Student: The target is pyridoxamine 5'-phosphate oxidase from Campylobacterales.

Target sequence: MMDLKEIAQFLDDNAPAFLATLGTCGNPRVRPIQSPLLVGDKIYFCTANTKGLFKHIKNYNDIEFCSCAKDGTFLRLRANAVFEPNLEVKKMMFKKYPYLVNLYETPQNPKFEVFYLDHLSARMQFMNGEFKLFKA

Starting antibody Fv: VH: EVQLLESGGGLVQPGGSLRLSCAASGFILFDDAMTWVRQAPGKGLEWVSSIDEEGDETYYADSVKGRFTISRDNSKNTLYLQMNSLRAEDTAVYYCAKEQQFGIDDDTTGLWGRGTLVTVSS VL: DIQMTQSPSSLSASVGDRVTITCRASQSIYGDLNWYQQKPGKAPKLLIYARSKLHSGVPSRFSGSGSGTDFTLTISSLQPEDFATYYCQQDFNNYLTFGQGTKLEIK

The predicted pose of the binder on its target:
């Protein structure tokens, strides 16, 4: 069994992860995402509300991530993405990812959104056939 | 070579219709919001219309709302502008352009077509 | 609608001069401002995006600054190829409005 801290550390070490969403057209859509942030018992990510992934999640919030280490170990996550109007988490995002200043100027930018992973389940798969599981 | 190429301009009488096309080549219109911008002779740039990457959301300047329709067909790598009920003040060079995405600066960044002239005259 | 107002409407300057052009938004657009250069008979070319990010291939004599409602394009040492019309444009919302333009002429 692994814990949430191990998941967050893997995401940090092997950015970007690749986030899959259901497109509004009904097709799968995927893109890189590189803003993991562990706060308490939740892993957060950020995005702009002008991006397609924001619309996808608002319409259907079941998502999956994949992140892969150089040694072939990979992590798959399944969750419900929940957008949260949380200024303190937004400020913590800016501290962790200084490049956000260039994108948004301040955490209060109305385009700037954070979401956390609800009902998280995860599987880490190793090249030797072993695996670790997590279920929230 | 990465480019956008507009076509479909020409001379049309007031009240007439034209359909502009904008073909992308050297890259695929995949995740790109797109826009039409026009410039009347001797005048500045005027934003006309925008469309999101999947074609779900469309936006129009007040001066064209109800008369113009933006659309896209990603399978044909092409953006369109249907212009109805044309007026003399619609006379302009029409450009298609890819909208800016912060954090991406590649050969598609800041990409505009060469424009196509629309003349609305009796 | 967010209105973009440029100043001045036109100016004349000599090669080597420092030139500033300003752009004011009718409401805060944070840092979502682009600058374009347009020469006669040509499509506009992107100079600056996100208020201060220099587009690839644009000479370093161009710079942008500002935030909120007030923005500035600066050319540190004017070159002969810099005479053109310059436009600001906001992309904060989905109604990508332009300023009216500034014509820069060489004395």
């Amino acid at each position: 069994m692994m814990d949430l801290k191990e998941i967050a550390q893997f995401l940090d070490d092997n950015a970007p992860a690749f986030l899959a969403t259901l497109g509004t057209c009904g097709n799968p859509r995927v893109r890189p995402i590189q803003s993991p942030l562990l706060v308490g018992d939740k892993i957060y990510f950020c995005t702009a509300n002008t991006k397609g992934l924001f619309k996808h999640i608002k319409n259907y919030n079941d998502i999956e991530f994949c992140s892969c280490a150089k040694d072939g170990t990979f992590l798959r996550l399944r969750a419900n993405a929940v957008f949260e109007p949380n200024l303190e988490v937004k400020k913590m995002m800016f501290k962790k990812y200084p490049y956000l200043v260039n994108l948004y100027e301040t955490p209060q930018n109305p385009k700037f959104e954070v979401f956390y992973l609800d009902h998280l389940s995860a599987r880490m798969q190793f090249m030797n056939g072993e695996f670790k599981l997590f279920k929230a | 070579e990465v480019q956008l190429l507009e076509s479909g301009g020409g001379l049309v009488q007031p009240g007439g219709s034209l359909r502009l096309s904008c073909a992308a080549s050297g890259f695929i219109l995949f995740d790109d919001a797109m826009t039409w911008v026009r410039q009347a002779p001797g005048k500045g740039l005027e934003w006309v219309s925008s469309i999101d990457e999947e074609g779900d959301e469309t936006y129009y300047a007040d001066s064209v709302k109800g008369r113009f329709t933006i659309s896209r067909d990603n399978s044909k790598n092409t953006l369109y502008l249907q212009m109805n009920s044309l007026r003399a003040e619609d006379t302009a060079v029409y450009y298609c352009a890819k909208e800016q995405q912060f954090g991406i600066d590649d050969d598609t960044t800041g990409l505009w077509g060469r424009g196509t002239l629309v003349t609305v005259s009796s | 609608d967010i209105q973009m107002t440029q100043s001045p409407s036109s100016l004349s300057a000599s090669v080597g001069d420092r030139v500033t052009i300003t752009c004011r938004a009718s409401q805060s657009i944070y840092g979502d401002l682009n600058w374009y250069q347009q020469k006669p008979g040509k499509a506009p070319k992107l100079l600056i995006y996100a208020r201060s990010k220099l587009h690839s291939g644009v000479p370093s004599r161009f710079s942008g600054s500002g935030s909120g409602t007030d923005f500035t394009l600066t050319i540190s040492s004017l070159q002969p190829e810099d005479f053109a019309t310059y436009y600001c444009q906001q992309d904060f919302n989905n109604y990508l409005t332009f300023g009216q333009g500034t014509k820069l002429e060489i004395k």

Tutor: Every structure and every verdict on binding here comes from prediction, not measurement.

Student: Numbering each chain sequentially, what happens on swapping light chain (LC) arginine 51 to tyrosine, in CDR-L2?

Tutor: The swap is computed to be unfavorable. LC Arg51 lies against target Glu105 and forms a salt bridge, which neutral tyrosine cannot do. That loss is the likely cause, though the variant has no reliable pose. The starting design remains our reference, the best so far, on which each variant is built.

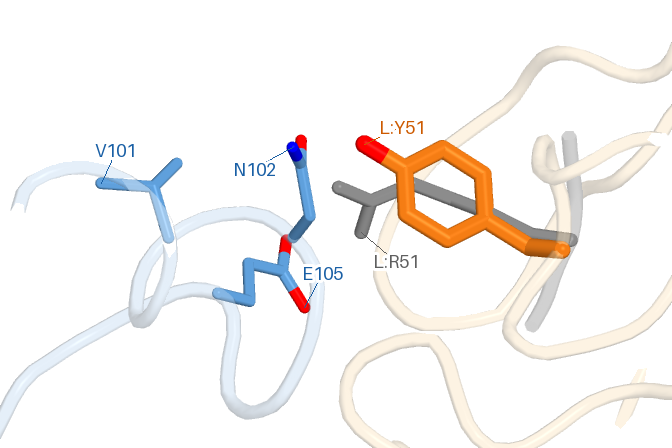
LC arginine 51 to tyrosine, with the old side chain gray, the new one orange, and target Val101, Asn102 and Glu105 blue. Only one of the repeated predictions is pictured each time, with dashes for its possible hydrogen bonds; the discussion ignores those that don't recur across predictions.

Student: What about LC tyrosine 30 to histidine, in CDR-L1?

Tutor: It underperforms badly in silico. LC Tyr30 rests on Asn109 and Pro110 in a target loop. The variant cannot be placed with confidence, but a smaller, more polar ring probably covers that surface less well.

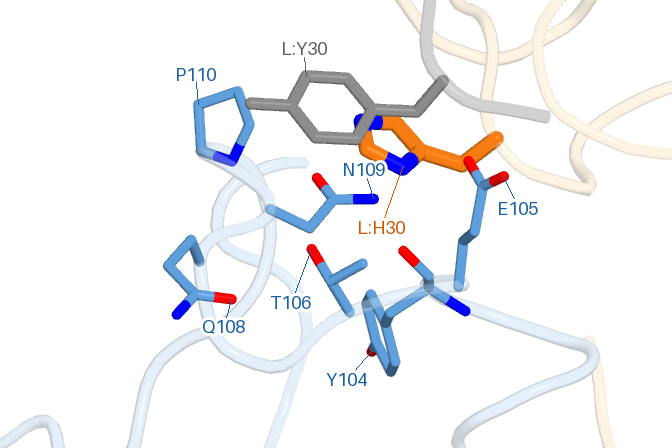
LC tyrosine 30 to histidine, with target Glu105, Asn109 and Pro110.

Student: Suppose we combine heavy chain (HC) glutamate 54 to histidine, HC aspartate 56 to tryptophan and LC asparagine 93 to glutamate?

Tutor: That is strongly disfavored by the calculation. In the reference, both CDR-H2 acids hydrogen-bond to target Thr24 and pair with target Lys55, and HC Glu54 also reaches target Arg29 and His56. LC Asn93 only grazes the target. Bulky rings may fit this polar, basic patch poorly, but the new pose is uncertain and no swap is isolated.

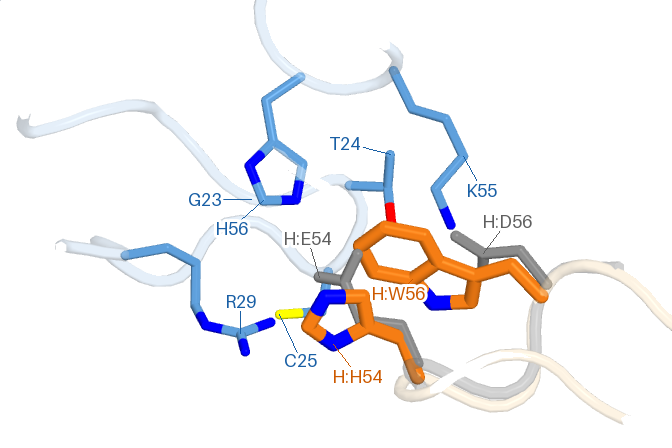
HC glutamate 54 to histidine and aspartate 56 to tryptophan, overlaid on the reference pose, with target Thr24, Arg29 and Lys55.

Student: And HC phenylalanine 30 to valine, aspartate 31 to serine and glutamate 54 to serine?

Tutor: This variant is inferior by the score. In CDR-H1, HC Phe30 merely brushes target Arg29, while HC Asp31 forms a salt bridge to it, as does HC Glu54. No dependable pose emerges, but removing both acidic partners of that arginine plausibly hurts.

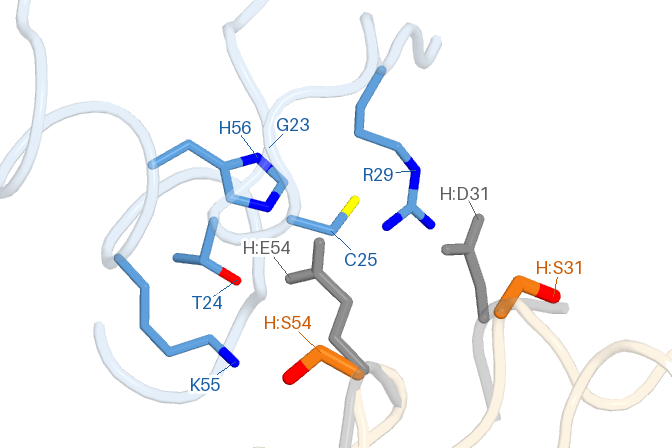
HC glutamate 54 to serine and aspartate 31 to serine, overlaid on the reference pose, with target Thr24, Arg29 and His56.

Student: How about HC glycine 103 to valine, with LC tyrosine 30 to glycine and arginine 51 to lysine?

Tutor: It is computed to be highly unfavorable, and its placement is unclear. Glycine leaves no ring to cover target Asn109 and Pro110. Lysine keeps the charge that suits target Glu105 but offers fewer hydrogen bonds, and valine stiffens CDR-H3 near target Leu103. Any of these could contribute.

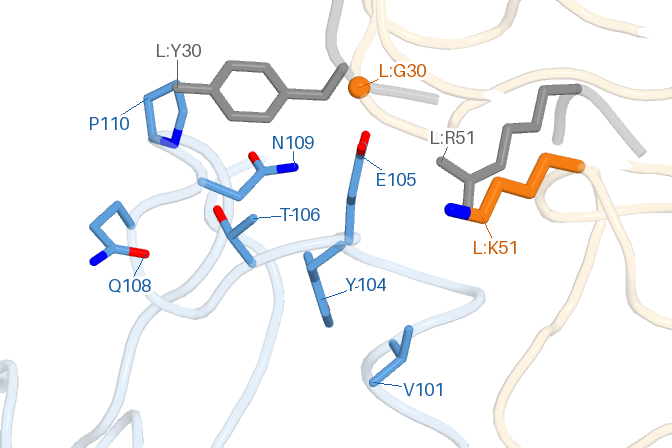
LC tyrosine 30 to glycine and arginine 51 to lysine, with target Glu105, Asn109 and Pro110.

Student: What does HC threonine 109 to isoleucine do, in CDR-H3?

Tutor: It outperforms the reference by a wide margin in silico and takes its place. Neither side chain holds a steady contact with the target, so the effect seems indirect. HC Ile104 now settles on target Pro32 and Gln34, and HC Glu57 on target Lys55, while HC Phe102 leaves target Leu103. The isoleucine may favor a different loop shape.

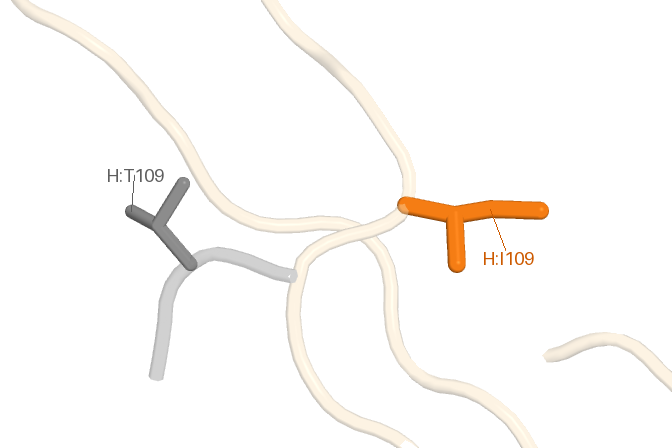
HC threonine 109 to isoleucine, with the old binder overlaid on the new pose and no target residue near enough to draw.

Student: From there, what of HC isoleucine 104 to glycine, with LC tyrosine 30 to tryptophan and arginine 51 to lysine?

Tutor: The calculation heavily disfavors it. Glycine gives up the packing against target Pro32 and Gln34. Lysine retains the salt bridge to target Glu105 but loses arginine's hydrogen bond to the backbone of target Asn102. Tryptophan keeps tyrosine's partners, so the contacts point toward the other swaps, without clearing it.

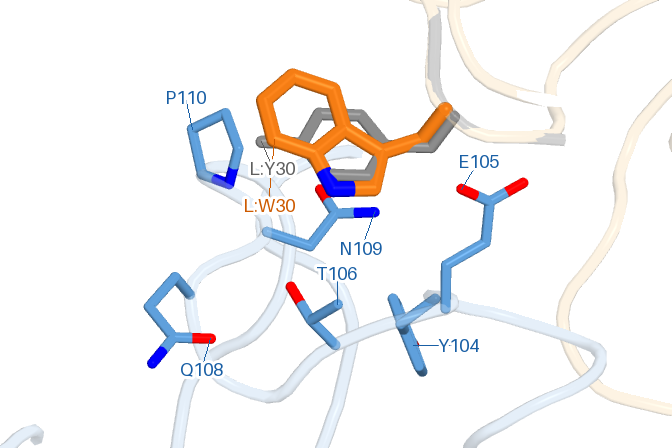
LC tyrosine 30 to tryptophan, with target Glu105, Asn109 and Pro110.

Student: And HC glutamate 54 to asparagine and glutamate 57 to arginine, plus LC aspartate 32 to histidine?

Tutor: It is about level by the score, so the reference stays. HC Asn54 keeps only a hydrogen bond to target Thr24, and HC Arg57 puts a positive charge beside target Lys55. LC His32 trades a salt bridge with target Lys111 for packing against target Leu103, Tyr104 and Lys111, plus a hydrogen bond to target Asn109. Gains and losses, including shifts elsewhere, may cancel.

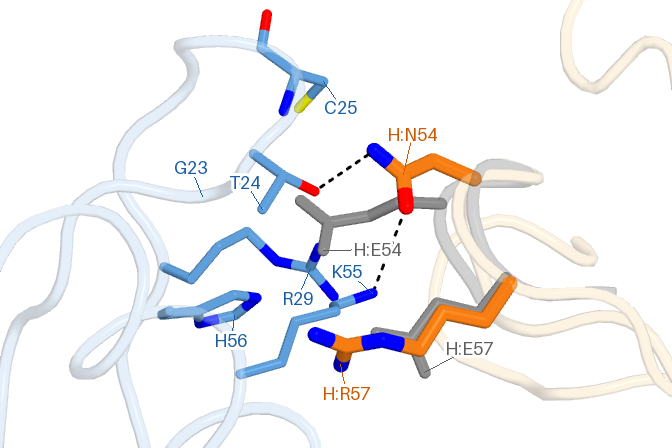
HC glutamate 54 to asparagine and glutamate 57 to arginine, with target Thr24, Arg29 and Lys55.

Student: What if we swap HC aspartate 52 to glycine, aspartate 105 to isoleucine and aspartate 107 to asparagine?

Tutor: The result is far inferior by the score. Salt bridges disappear from HC Asp52 to target Lys55 and from HC Asp107 to target Lys51. HC Ile105 preserves its predecessor's contacts and adds packing against target Tyr99. The lost charge is a reasonable suspect, although HC Glu57 picks up a bridge to target Lys55.

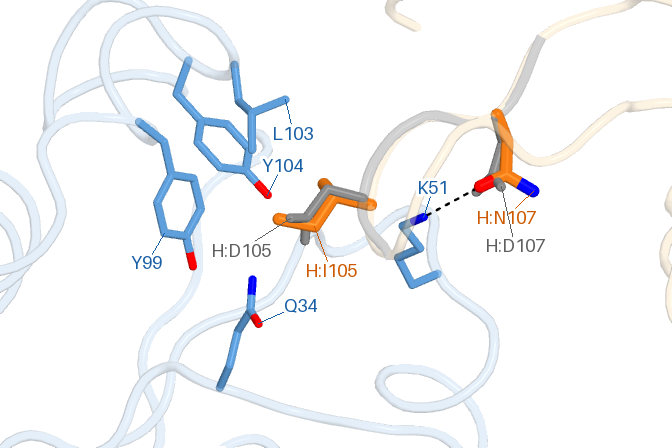
HC aspartate 105 to isoleucine and aspartate 107 to asparagine, with target Lys51, Tyr99 and Leu103.

Student: How do HC aspartate 56 to glutamate, HC aspartate 107 to tyrosine and LC tyrosine 30 to leucine fare?

Tutor: Together they underperform severely in silico, with no trustworthy pose. HC Glu56 stays acidic but lengthens a side chain that already reaches target Thr24 and Lys55. HC Tyr107 cannot form the salt bridge to target Lys51, and LC Leu30 offers target Pro110 no flat ring. Their effects cannot be separated.

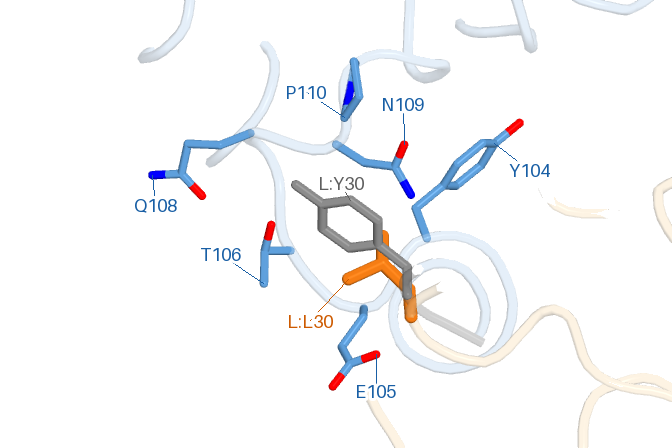
LC tyrosine 30 to leucine, with target Glu105, Asn109 and Pro110.

Student: Consider HC glutamate 54 to aspartate, with LC aspartate 32 to serine and phenylalanine 92 to leucine.

Tutor: This set is favored by the calculation and becomes the reference. The shorter HC Asp54 still bonds to target Thr24, His56 and Arg29, and HC Glu53 gains contact with that arginine, though HC positions 52, 54 and 56 lose their bridges to target Lys55. LC Ser32 holds target Lys111 by a hydrogen bond instead of a salt bridge. LC Leu92 still lies against target Pro110 and Lys111, without the backbone hydrogen bond. A closer fit around target Arg29 may outweigh the losses, but the credit belongs to the set.

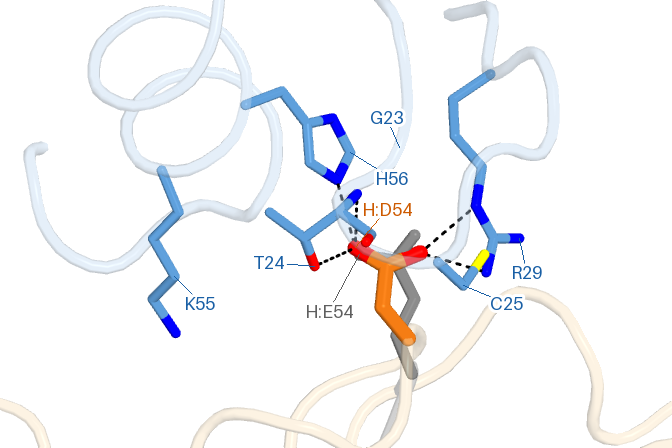
HC glutamate 54 to aspartate, with target Thr24, Arg29, Lys55 and His56.

Student: What about LC serine 28 to alanine, tyrosine 30 to isoleucine and serine 32 to lysine?

Tutor: These CDR-L1 swaps are computed to be very unfavorable. LC Ser28 has little contact to lose, but isoleucine removes the ring over target Asn109 and Pro110, and lysine brings a like charge to the position that bonds target Lys111. Poorer packing and repulsion are only inferences, since the pose is unresolved.

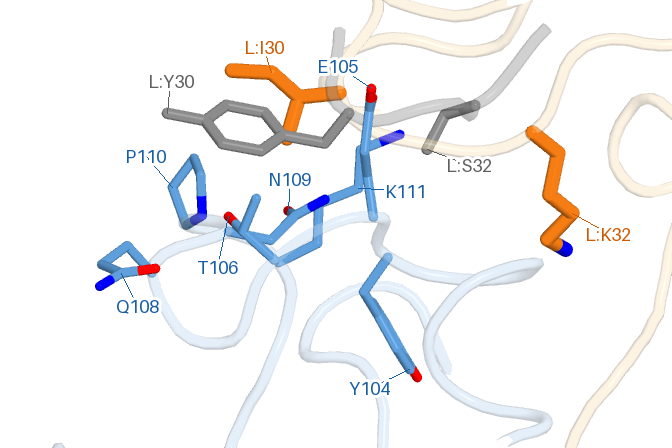
LC tyrosine 30 to isoleucine and serine 32 to lysine, with target Asn109, Pro110 and Lys111.

Student: And LC asparagine 94 to arginine alone, in CDR-L3?

Tutor: The calculation is essentially indifferent, so it is not carried forward. Asparagine skims target Thr50 and Lys55, whereas arginine leans on target Thr50 and hydrogen-bonds to the backbone of target Asn49. The CDR-H2 bridges to target Lys55 return, while HC Asp54 loses its bond to the backbone of target Thr24. New contacts need not mean better predicted binding.

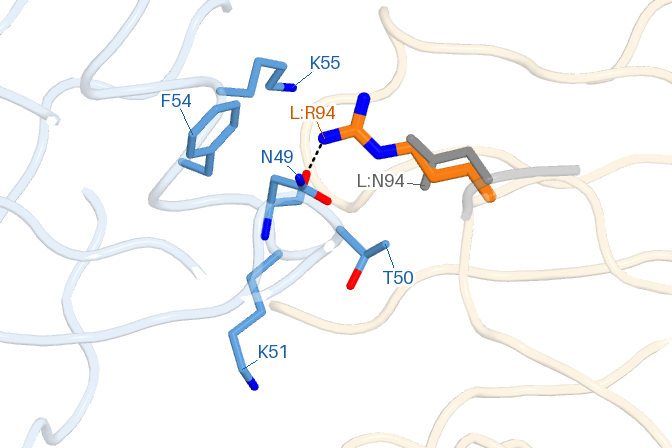
LC asparagine 94 to arginine, with target Asn49, Thr50 and Lys55.

Student: Suppose we take LC arginine 51 to tyrosine, leucine 92 to histidine and asparagine 94 to glutamine?

Tutor: By the score, that is greatly inferior. Tyrosine forfeits the bridge to target Glu105 and the hydrogen bonds to the backbone of target Val101 and Asn102. Histidine loosens the packing against target Pro110 and Lys111, while glutamine gains some against target Thr50. The tyrosine swap is unfavorable alone in the starting design, so it probably contributes here.

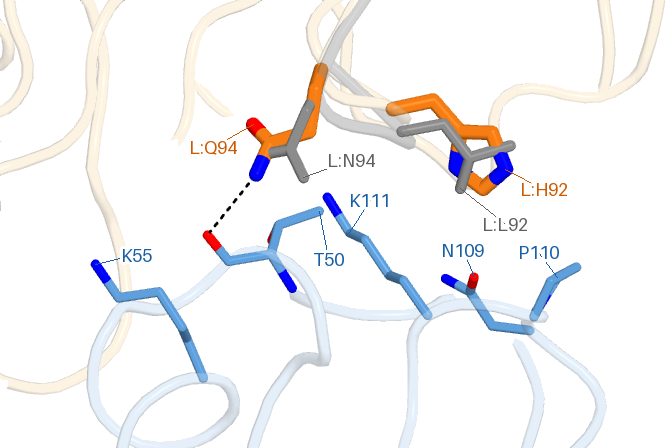
LC leucine 92 to histidine and asparagine 94 to glutamine, with target Thr50, Pro110 and Lys111.

Student: What of HC aspartate 105 to glutamate, with LC arginine 51 to alanine and leucine 92 to phenylalanine?

Tutor: It is sharply disfavored by the calculation. HC Glu105 keeps its packing but loses aspartate's hydrogen bonds to target Gln34 and Tyr99. LC Ala51 retains none of arginine's contacts, while LC Phe92 meets the same residues as leucine. The missing polar contacts are the likelier cause, and restored bridges to target Lys55 do not compensate.

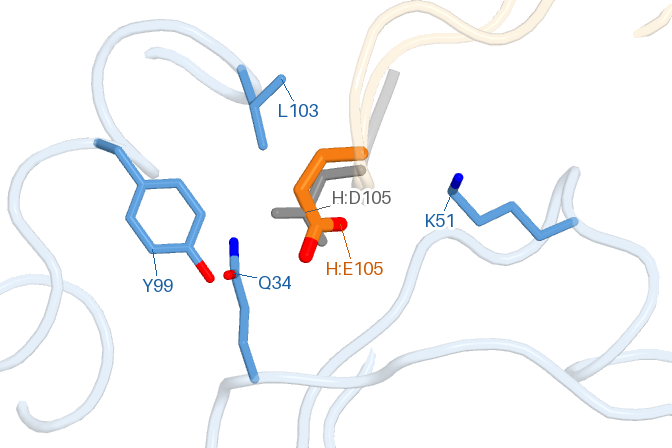
HC aspartate 105 to glutamate, with target Gln34, Lys51, Tyr99 and Leu103.

Student: How about HC aspartate 52 to leucine, HC aspartate 106 to valine and LC asparagine 93 to threonine?

Tutor: This variant is superior by the score and is now the reference. Both aspartates hardly reach the target, whereas HC Leu52 rests against target Lys55 and HC Val106 against target Leu103. LC Thr93 stays marginal, though neighboring LC Asn94 gains a hydrogen bond to the backbone of target Thr50. Trading underused charges for nonpolar contact plausibly helps, since even lysine has a hydrocarbon stem, but no swap is tested alone.

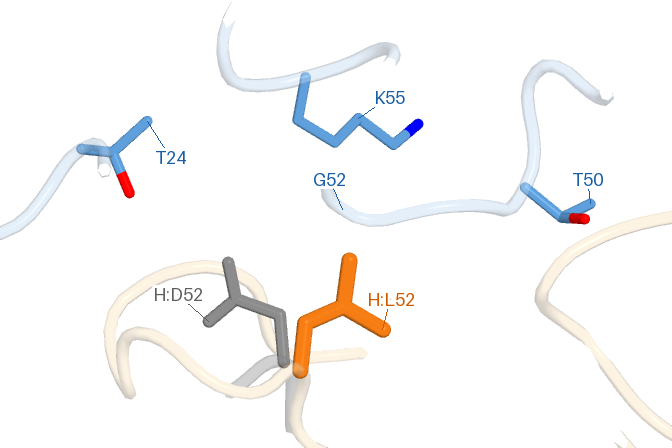
HC aspartate 52 to leucine, with target Thr24, Thr50, Gly52 and Lys55.

Student: And HC isoleucine 104 to valine, with LC serine 28 to alanine and alanine 50 to lysine?

Tutor: It underperforms in silico. The shorter valine still meets target Pro32 and Gln34 but misses target Pro16. LC Lys50 sits near the like charge of target Lys111, and LC Ala28 loses only a faint contact. Elsewhere, the bridge from HC Asp31 to target Arg29 goes. Reduced contact and repulsion may both matter.

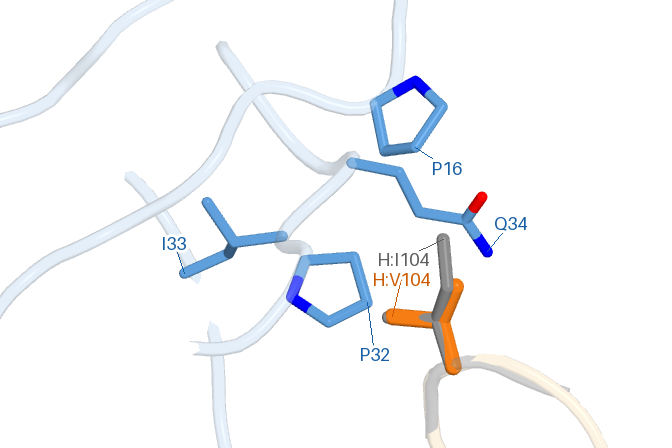
HC isoleucine 104 to valine, with target Pro16, Pro32, Ile33 and Gln34.

Student: Which design is best overall?

Tutor: The current reference, carrying HC Leu52, Asp54, Val106 and Ile109 with LC Ser32, Leu92 and Thr93. It far outperforms the start in silico, and its interface is predicted with confidence.

Its sequence: VH: EVQLLESGGGLVQPGGSLRLSCAASGFILFDDAMTWVRQAPGKGLEWVSSILEDGDETYYADSVKGRFTISRDNSKNTLYLQMNSLRAEDTAVYYCAKEQQFGIDVDTIGLWGRGTLVTVSS VL: DIQMTQSPSSLSASVGDRVTITCRASQSIYGSLNWYQQKPGKAPKLLIYARSKLHSGVPSRFSGSGSGTDFTLTISSLQPEDFATYYCQQDLTNYLTFGQGTKLEIK

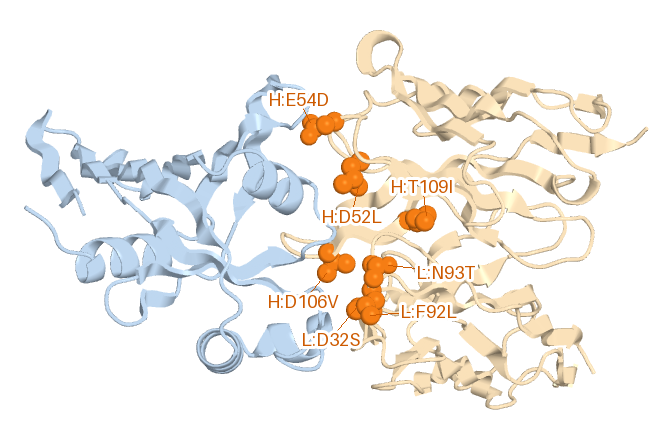
The whole final complex, with the target pale blue, the binder pale orange and side chains that differ from the start as orange spheres.

Student: So what does this target want from a binder?

Tutor: The predictions favor LC Tyr30 over target Asn109 and Pro110, and LC Arg51 against target Glu105 and the nearby helix backbone. They also favor HC Ile109, apparently as indirect support for CDR-H3. Each of these is backed by a single swap.

The rest comes from combined swaps and is less certain. The favored design has short acids at HC 31 and 54 for target Arg29, HC 56 for target Thr24, HC 105 for target Gln34 and Tyr99, and HC 107 for target Lys51. Nonpolar side chains suit HC 104 by target Pro16 and Pro32, HC 106 by target Leu103, HC 52 by target Lys55 and LC 92 by target Pro110.

The predictions argue against replacing LC Tyr30 or Arg51, shrinking HC Ile104, removing several engaged acids without compensating contacts, or placing lysine near target Lys111. Nor do they consistently reward salt bridges to target Lys55, which the best design meets with packing and a hydrogen bond instead.